Our starting design is an antibody Fv directed at a nucleotidyltransferase domain-containing protein from Geomonas.

Target: MKTARLSIVLDPEEKELAEQLAAEYSHRTGTEMTLSSFVRHLIRQAALNATGESELNRQRLVLPPIRQKRRPRPRPSEQLAIYREEIKAIALAHHVTNVRIFGSTARGEDTSKSDLDLLVSPIKGETGLMELVKIAARVKKLIKVPVDVVLDTEIPEEHRGRIDKEAIAI

Starting design: VH: QVQLVQSGAEVKKPGASVKVSCKAFGYTFTNYFIHWVRQAPGQGLEWVGWIYPKSGDTKYAQKFQGRVTMTRDTSISTAYMELSRLRSDDTAVYYCARSLSIDYPDALAVWGQGTMVTVSS VL: DIQMTQSPSSVSASVGDRVTIACRASQDIDYYLNWYQQRPGKAPQLLIYAADDLQSGVPSRFSGSGSGTDFTLTINSLQPEDFATYYCQQYYSSNYTFGGGTKLEIK

Modelled complex:
């Protein structure tokens, strides 16, 4: 196979950053990559994106794709401790009040599989269902944990006593 | 140098309370969880709880709920654990420990030297 | 509560040996497991987090493996300073629990 050489000049900070990224890629994938191998990988990934995966796979040997090792995620209770004020700000910006938690996080029983369950009060004439979807999406993006948002006016009656009893203001 | 320095040994009678301090050095105190872990003589490790100093939020192990209070003073980078209604089986070394990072709040990377609390009549 | 069971409770080995220590969870905890080393009279030190990630400054002779319920800490080419008690700790549940420990004695 013919090879070609490419030389590039980097600032010291750019070189250090590239080496850090290569090291992180190597860690996440379980491969050992030099800086040059990592650069070749980035070029091939860009080509794959431009031409479609199936065609590239038929035509050449490919380095292992970047795969994220499944990172352990924190419990909702930990994310709440870190981002409490930001979660409140997101909710209040979407026209709800009285932001509380309920469910496993409120009971102290949350696990790495648990959602963060938010209970909110609507503002008459302002709070629609799309506001709840926006709150859930923005909070999930912030905390990297699934989020459910429930209106206190929409709780099934069989659950209302339990949820009202366990709900905790944030 | 990242370091946690704890208050000195305590001797208490049953029914009393104890408050152990943990002063942080060499990092931004408000950005990391502080956990408390105890070890009875000749025994294993037991998690007591955590505090997040920025918010003051806490989580306590069920066994200690109602007897433990964790607080902090961010102006002096110090965390505290208070255990009340002490019993003889609370005799242990109490450690504070800092989390590894904001992404790993539950891996205990930096440990204090420990504080021996002895409860005897 | 998630119970963490370590085995053996103690092990004797010679310098240069390969030692394995097992930790079993009472339920599936995915990769949410840490390993700690405690030398006599000292505070614990983090060795491994997320089942198999080495903490900074930990010698490469230490490794972790496993997922789900069964986990292993391995020490290749045992050194005199590895004489200690080793603990696993799960953090899948917000009520963290430790294993009972494995005491490693060098003979």
């Amino acid at each position: 196979m013919k090879t070609a050489r490419l030389s590039i000049v980097l600032d010291p900070e750019e070189k250090e950053l590239a080496e850090q990224l290569a090291a992180e890629y190597s860690h996440r994938t379980g491969t050992e990559m030099t800086l040059s191998s990592f650069v070749r990988h980035l070029i091939r990934q860009a080509a794959l994106n431009a031409t479609g995966e199936s065609e590239l796979n038929r035509q050449r040997l490919v380095l292992p794709p970047i795969r994220q090792k499944r990172r352990p995620r924190p419990r909702p209770s930990e994310q709440l401790a870190i981002y409490r004020e930001e979660i409140k700000a997101i909710a209040l910006a979407h026209h709800v009040t009285n932001v509380r938690i309920f469910g496993s996080t409120a009971r102290g029983e949350d696990t790495s599989k648990s959602d963060l369950d938010l209970l909110v009060s609507p503002i008459k004439g302002e709070t629609g269902l799309m506001e709840l979807v926006k709150i859930a999406a923005r909070v999930k993006k912030l905390i990297k944990v699934p989020v459910d948002v429930v209106l206190d006016t929409e709780i099934p009656e069989e659950h209302r006593g339990r949820i009202d009893k366990e709900a905790i203001a944030i | 140098q990242v370091q946690l320095v704890q208050s000195g040994a305590e001797v208490k009678k049953p029914g009393a309370s104890v408050k152990v301090s943990c002063k942080a050095f060499g990092y931004t105190f408000t950005n990391y969880f502080i956990h408390w872990v105890r070890q009875a003589p000749g025994q294993g490790l037991e998690w007591v709880g955590w505090i997040y100093p920025k918010s003051g939020d806490t989580k306590y192990a069920q066994k200690f709920q109602g007897r433990v209070t964790m607080t902090r003073d961010t102006s002096i980078s110090t965390a505290y654990m208070e255990l009340s209604r002490l019993r003889s089986d609370d005799t242990a070394v109490y450690y504070c420990a800092r989390s590894l990072s904001i992404d790993y709040p539950d891996a205990l990377a930096v440990w204090g030297q420990g504080t021996m609390v002895t409860v005897s009549s | 509560d998630i119970q963490m069971t370590q085995s053996p409770s103690s092990v004797s080995a010679s310098v240069g040996d390969r030692v394995t220590i097992a930790c079993r969870a009472s339920q599936d905890i995915d990769y949410y497991l840490n390993w700690y080393q405690q030398r006599p009279g000292k505070a614990p030190q983090l060795l491994i987090y997320a089942a198999d990630d080495l903490q900074s400054g930990v010698p490469s002779r230490f490794s972790g493996s496993g997922s789900g319920t069964d986990f292993t800490l391995t020490i290749n080419s045992l050194q005199p300073e590895d004489f200690a008690t080793y603990y696993c700790q799960q953090y899948y549940s917000s009520n963290y629990t430790f294993g009972g420990g494995t005491k490693l004695e060098i003979k």

Numbering is sequential along each chain; binder residues are marked VH or VL, and unmarked residues are the target's. All structures and outcomes here come from a model's assessment of each variant's interface, not from measurement.

VH Phe33, Trp50 and Tyr52 rest on a helical patch bearing Ser77, Glu78, Ala81 and Ile82. VL meets two target loops, one rich in arginine and proline around Pro72 and Arg75, the other spanning Gly108 to Lys113. CDR-H3 reaches both the helix and the arginine-rich loop.

What does VL Y91D do, in CDR-L3, where tyrosine hydrogen-bonds to Arg75 through its backbone? The change is predicted to be tolerated, with no clear gain, so the starting design remains the parent sequence. Aspartate keeps the bond, presumably because it needs no particular side chain.

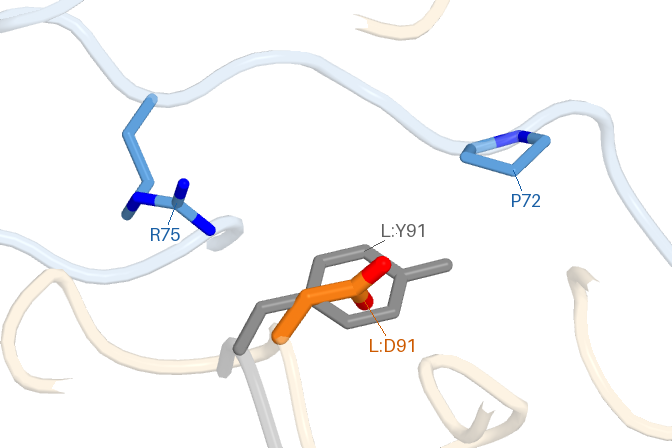
VL Y91D, with the old side chain in gray, the new one in orange, and target Pro72 and Arg75 in blue. Throughout, dashed lines are the polar contacts of just the one model drawn; the text follows the consensus of the predictions, so the two can differ.

How about VH D106W, in CDR-H3, where aspartate forms a salt bridge with Arg75 and lies near Glu78? The modelled interface improves, and this candidate becomes the parent sequence. Tryptophan lies against Pro72, Pro74 and Arg75 and hydrogen-bonds to Glu78. Broad ring contact and relief from repulsion between two acids probably outweigh the lost salt bridge.

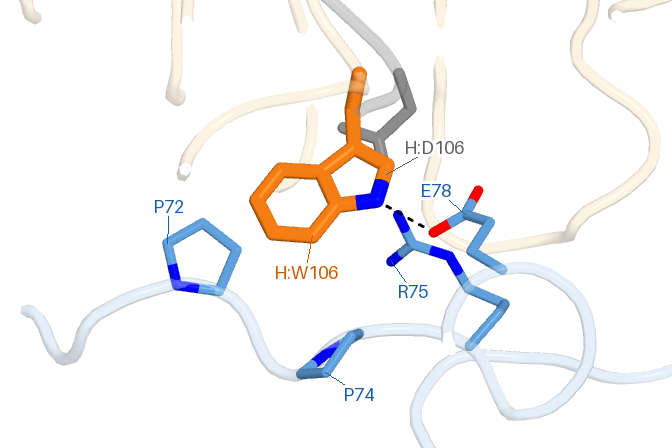
VH D106W beside Pro72, Pro74, Arg75 and Glu78.

What if VH W106R then puts arginine where tryptophan touches those four residues? The calculation strongly disfavors it, and tryptophan stays. No reliable placement of the binder emerges, so contacts cannot explain the result, though a positive charge may sit poorly beside an arginine-rich loop.

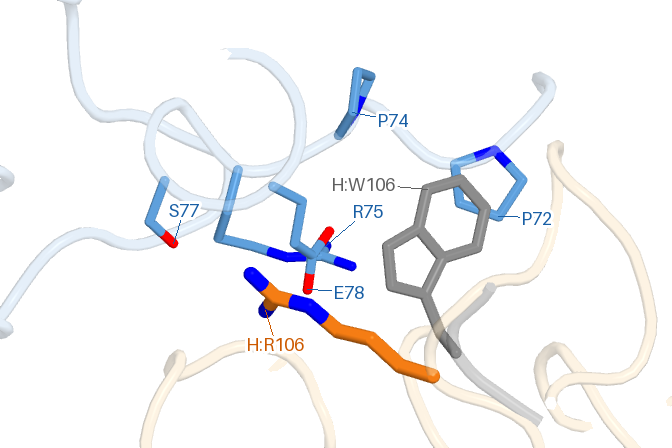
VH W106R laid onto the earlier pose, with Pro72, Pro74, Arg75 and Glu78.

In CDR-L3, VL Asn95 hydrogen-bonds to the backbone of Gly108. What follows from VL N95Y? It is predicted to impair binding severely and is dropped. Tyrosine keeps the bond and also rests against Gly108, while VL Ser94 loses contact with Arg75. The ring may crowd its own loop, but the contacts hardly explain so large an effect.

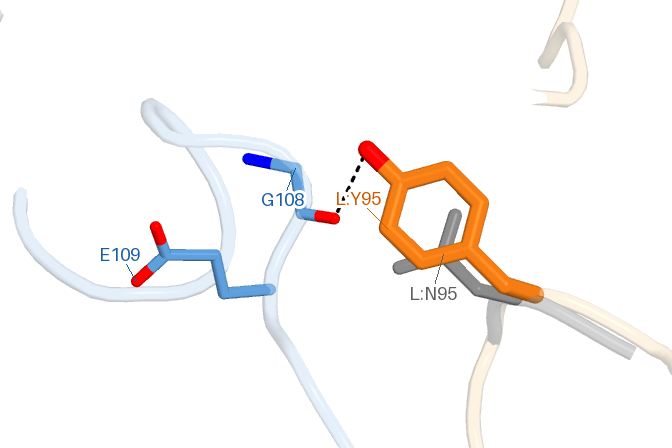
VL N95Y beside Gly108 and Glu109.

Back in CDR-H3, what should we expect of VH P105D, where proline only grazes Glu78? This change is expected to help and joins the parent sequence. Aspartate contacts Pro72, and neighboring VH Tyr104 now reaches Arg71. Removing proline's backbone constraint may let the loop settle against the target.

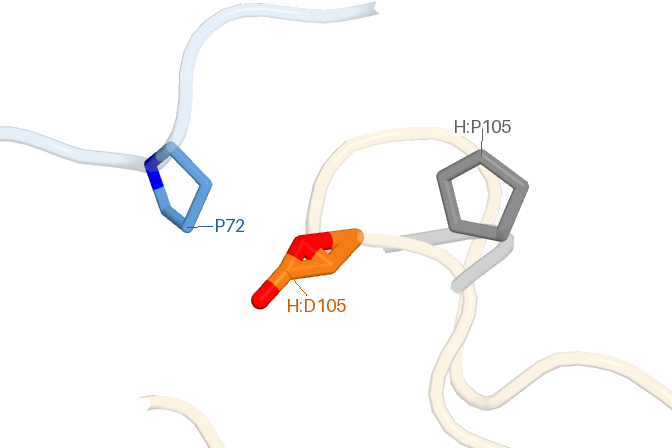
VH P105D near Pro72, with the old binder laid onto the new pose.

And if VH D105N turns that acid beside Pro72 into a neutral amide? The calculation favors this candidate, which is carried forward. Asparagine touches Glu78 and bonds through its backbone to Arg75. VH Asp103 also gains contact with Ile82, and VH Tyr104 a hydrogen bond to the Pro72 backbone. An uncharged group of similar shape probably approaches Glu78 more easily.

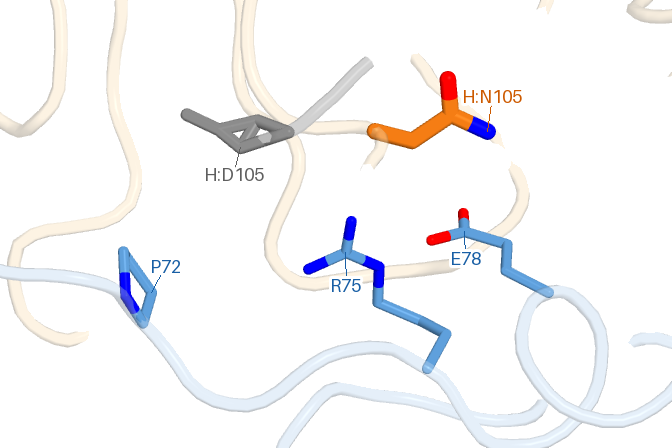
VH D105N with Pro72, Arg75 and Glu78.

VL Ser93, in CDR-L3, lightly brushes Arg75, Asp110 and Thr111. How does VL S93R fare? The modelled interface deteriorates sharply, so serine remains. Arginine reaches Glu109 and Thr111, but VL Ser94 loses its packing against Asp110 and VL Asn95 its bond to Gly108. The long side chain appears to unsettle its neighbors.

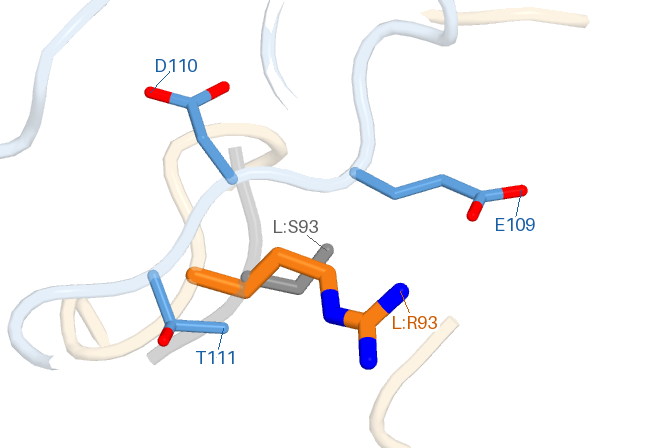
VL S93R with Glu109, Asp110 and Thr111.

What happens with VH Y52I, in CDR-H2, where the ring covers Ala81 and Ile82? It is expected to hurt and is not kept. Isoleucine reaches only Ala81, which VH Phe33 no longer packs against. A branched side chain, though hydrophobic, seems to cover this helix less well than a ring.

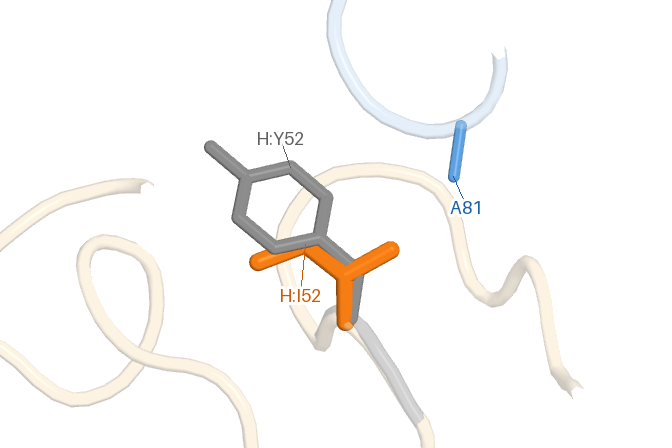
VH Y52I near Ala81, with the old binder laid onto the new pose.

Further along CDR-H2, VH Lys59 hydrogen-bonds to the Gly108 backbone. What does VH K59T bring? It is predicted to be very damaging, and lysine is retained. Threonine merely skims Ser77 and is probably too short to reach Gly108. New hydrogen bonds appear elsewhere, but VH Phe33 and VL Ser94 both lose packing.

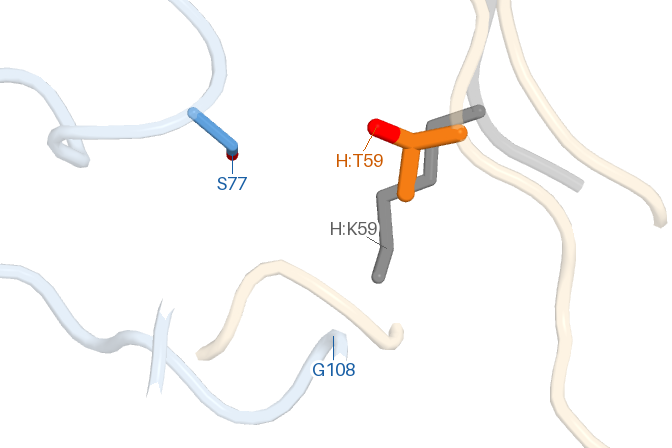
VH K59T with Ser77 and Gly108.

Now consider VH N105A: what comes of trimming the residue that touches Glu78 and bonds through its backbone to Arg75? The calculation disfavors it, leaving asparagine in place. Alanine still touches Glu78, but the binder shifts, the Arg75 bond disappears, and VH Tyr104 lets go of Arg71 and Pro72. Asparagine may therefore help shape the loop.

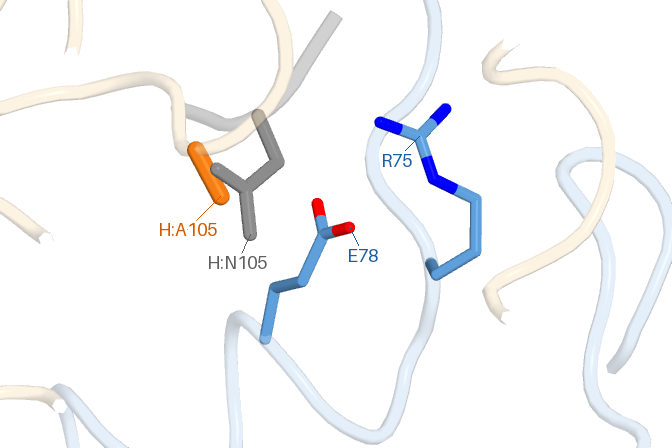
VH N105A beside Arg75 and Glu78.

VH Asp57, in CDR-H2, contacts Ala81 and forms a salt bridge with Arg84. Where does VH D57S leave us? Predicted binding is about the same, and the parent sequence stands. Serine keeps only the Ala81 contact, suggesting that the bridge adds little, as is common when water competes for the charges.

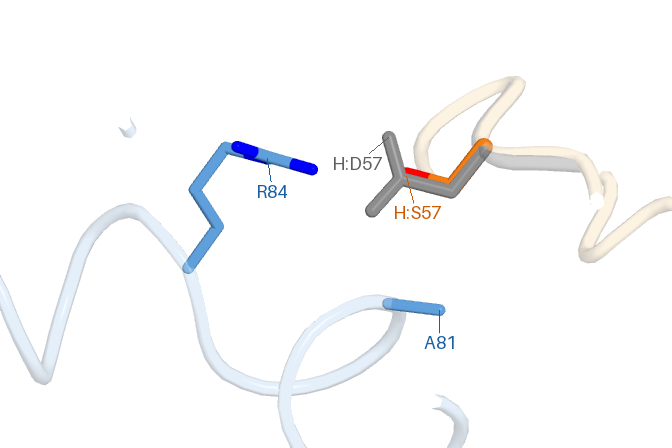
VH D57S near Ala81 and Arg84, with the old binder laid onto the new pose.

What of VL Y49F, at a framework position with no consistent target contact? The calculation is essentially indifferent, so tyrosine stays. Phenylalanine touches His27, while VH Thr28 reaches Glu16 and VH Ile102 reaches Gln20. These contacts lie outside the main site and apparently count for little.

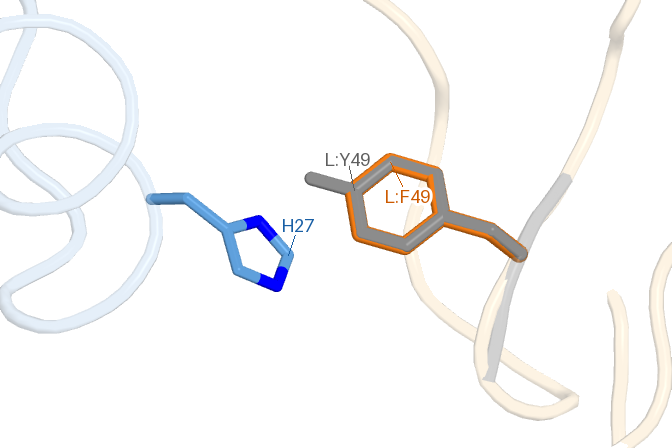
VL Y49F near His27, with the old binder laid onto the new pose.

In CDR-L3, VL Tyr92 lies along Thr111, Ser112 and Lys113, bonding backbone to backbone with Ser112. How does VL Y92F compare? It is predicted to be neutral and is not adopted. Phenylalanine preserves all these contacts, so the hydroxyl looks dispensable.

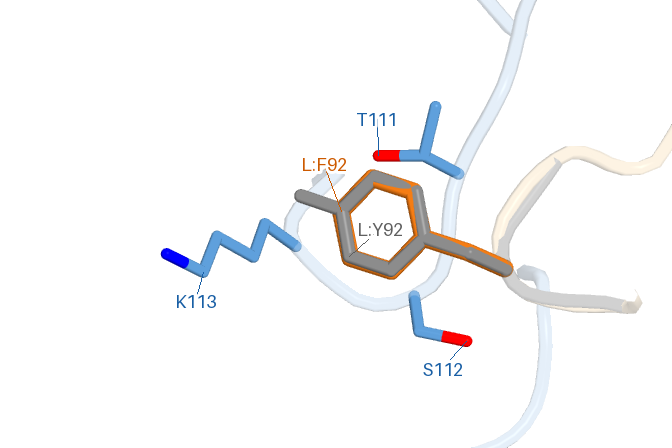
VL Y92F near Thr111, Ser112 and Lys113, with the old binder laid onto the new pose.

What does VL S93D do in place of the serine that brushes Arg75, Asp110 and Thr111? It is predicted to impair binding and is set aside. Aspartate contacts Thr111, while VL Ser94 loses Arg75 and VL Asn95 again loses its bond to Gly108. Since both charges are disfavored here, a small neutral residue probably suits the loop.

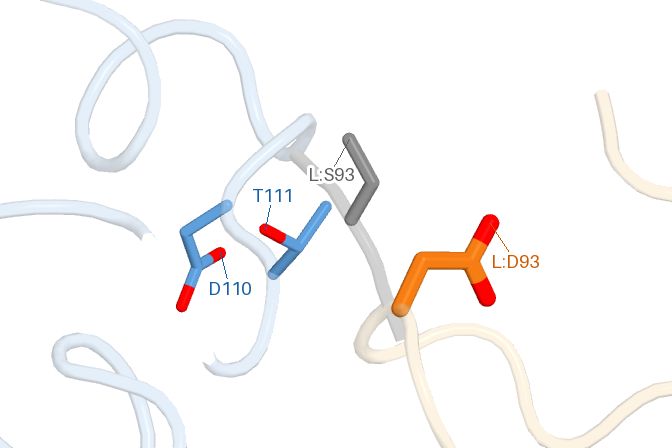
VL S93D beside Asp110 and Thr111.

The best candidate overall thus carries VH P105N+D106W. The calculation strongly favors it over the start and models its interface with confidence.

Its sequence: VH: QVQLVQSGAEVKKPGASVKVSCKAFGYTFTNYFIHWVRQAPGQGLEWVGWIYPKSGDTKYAQKFQGRVTMTRDTSISTAYMELSRLRSDDTAVYYCARSLSIDYNWALAVWGQGTMVTVSS VL: DIQMTQSPSSVSASVGDRVTIACRASQDIDYYLNWYQQRPGKAPQLLIYAADDLQSGVPSRFSGSGSGTDFTLTINSLQPEDFATYYCQQYYSSNYTFGGGTKLEIK

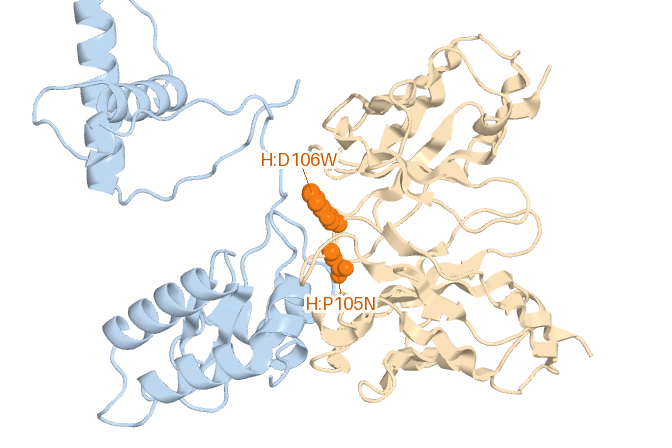
The final complex, with the target in pale blue, the binder in pale orange, and the side chains of VH P105N+D106W as orange spheres.

So what does this target want from a binder? On the helix, the predictions favor aromatic cover from VH Phe33, Trp50 and Tyr52, though only the last is tested here. Against the arginine-rich loop and Glu78, they favor uncharged residues in CDR-H3: asparagine at VH 105, which seems to support VH Tyr104, and tryptophan at VH 106, whose packing in the final model is with Pro72. Along Gly108 to Lys113, they favor the reach of VH Lys59 and a CDR-L3 with either tyrosine or phenylalanine at VL 92, followed by compact VL Ser93, Ser94 and Asn95, the last two bonding to the target's backbone.

The predictions leave some freedom at VL 49, VL 91 and VH 57. They argue against charge at VH 106, proline, aspartate or alanine at VH 105, shorter side chains at VH 52 and 59, and larger ones at VL 93 and 95.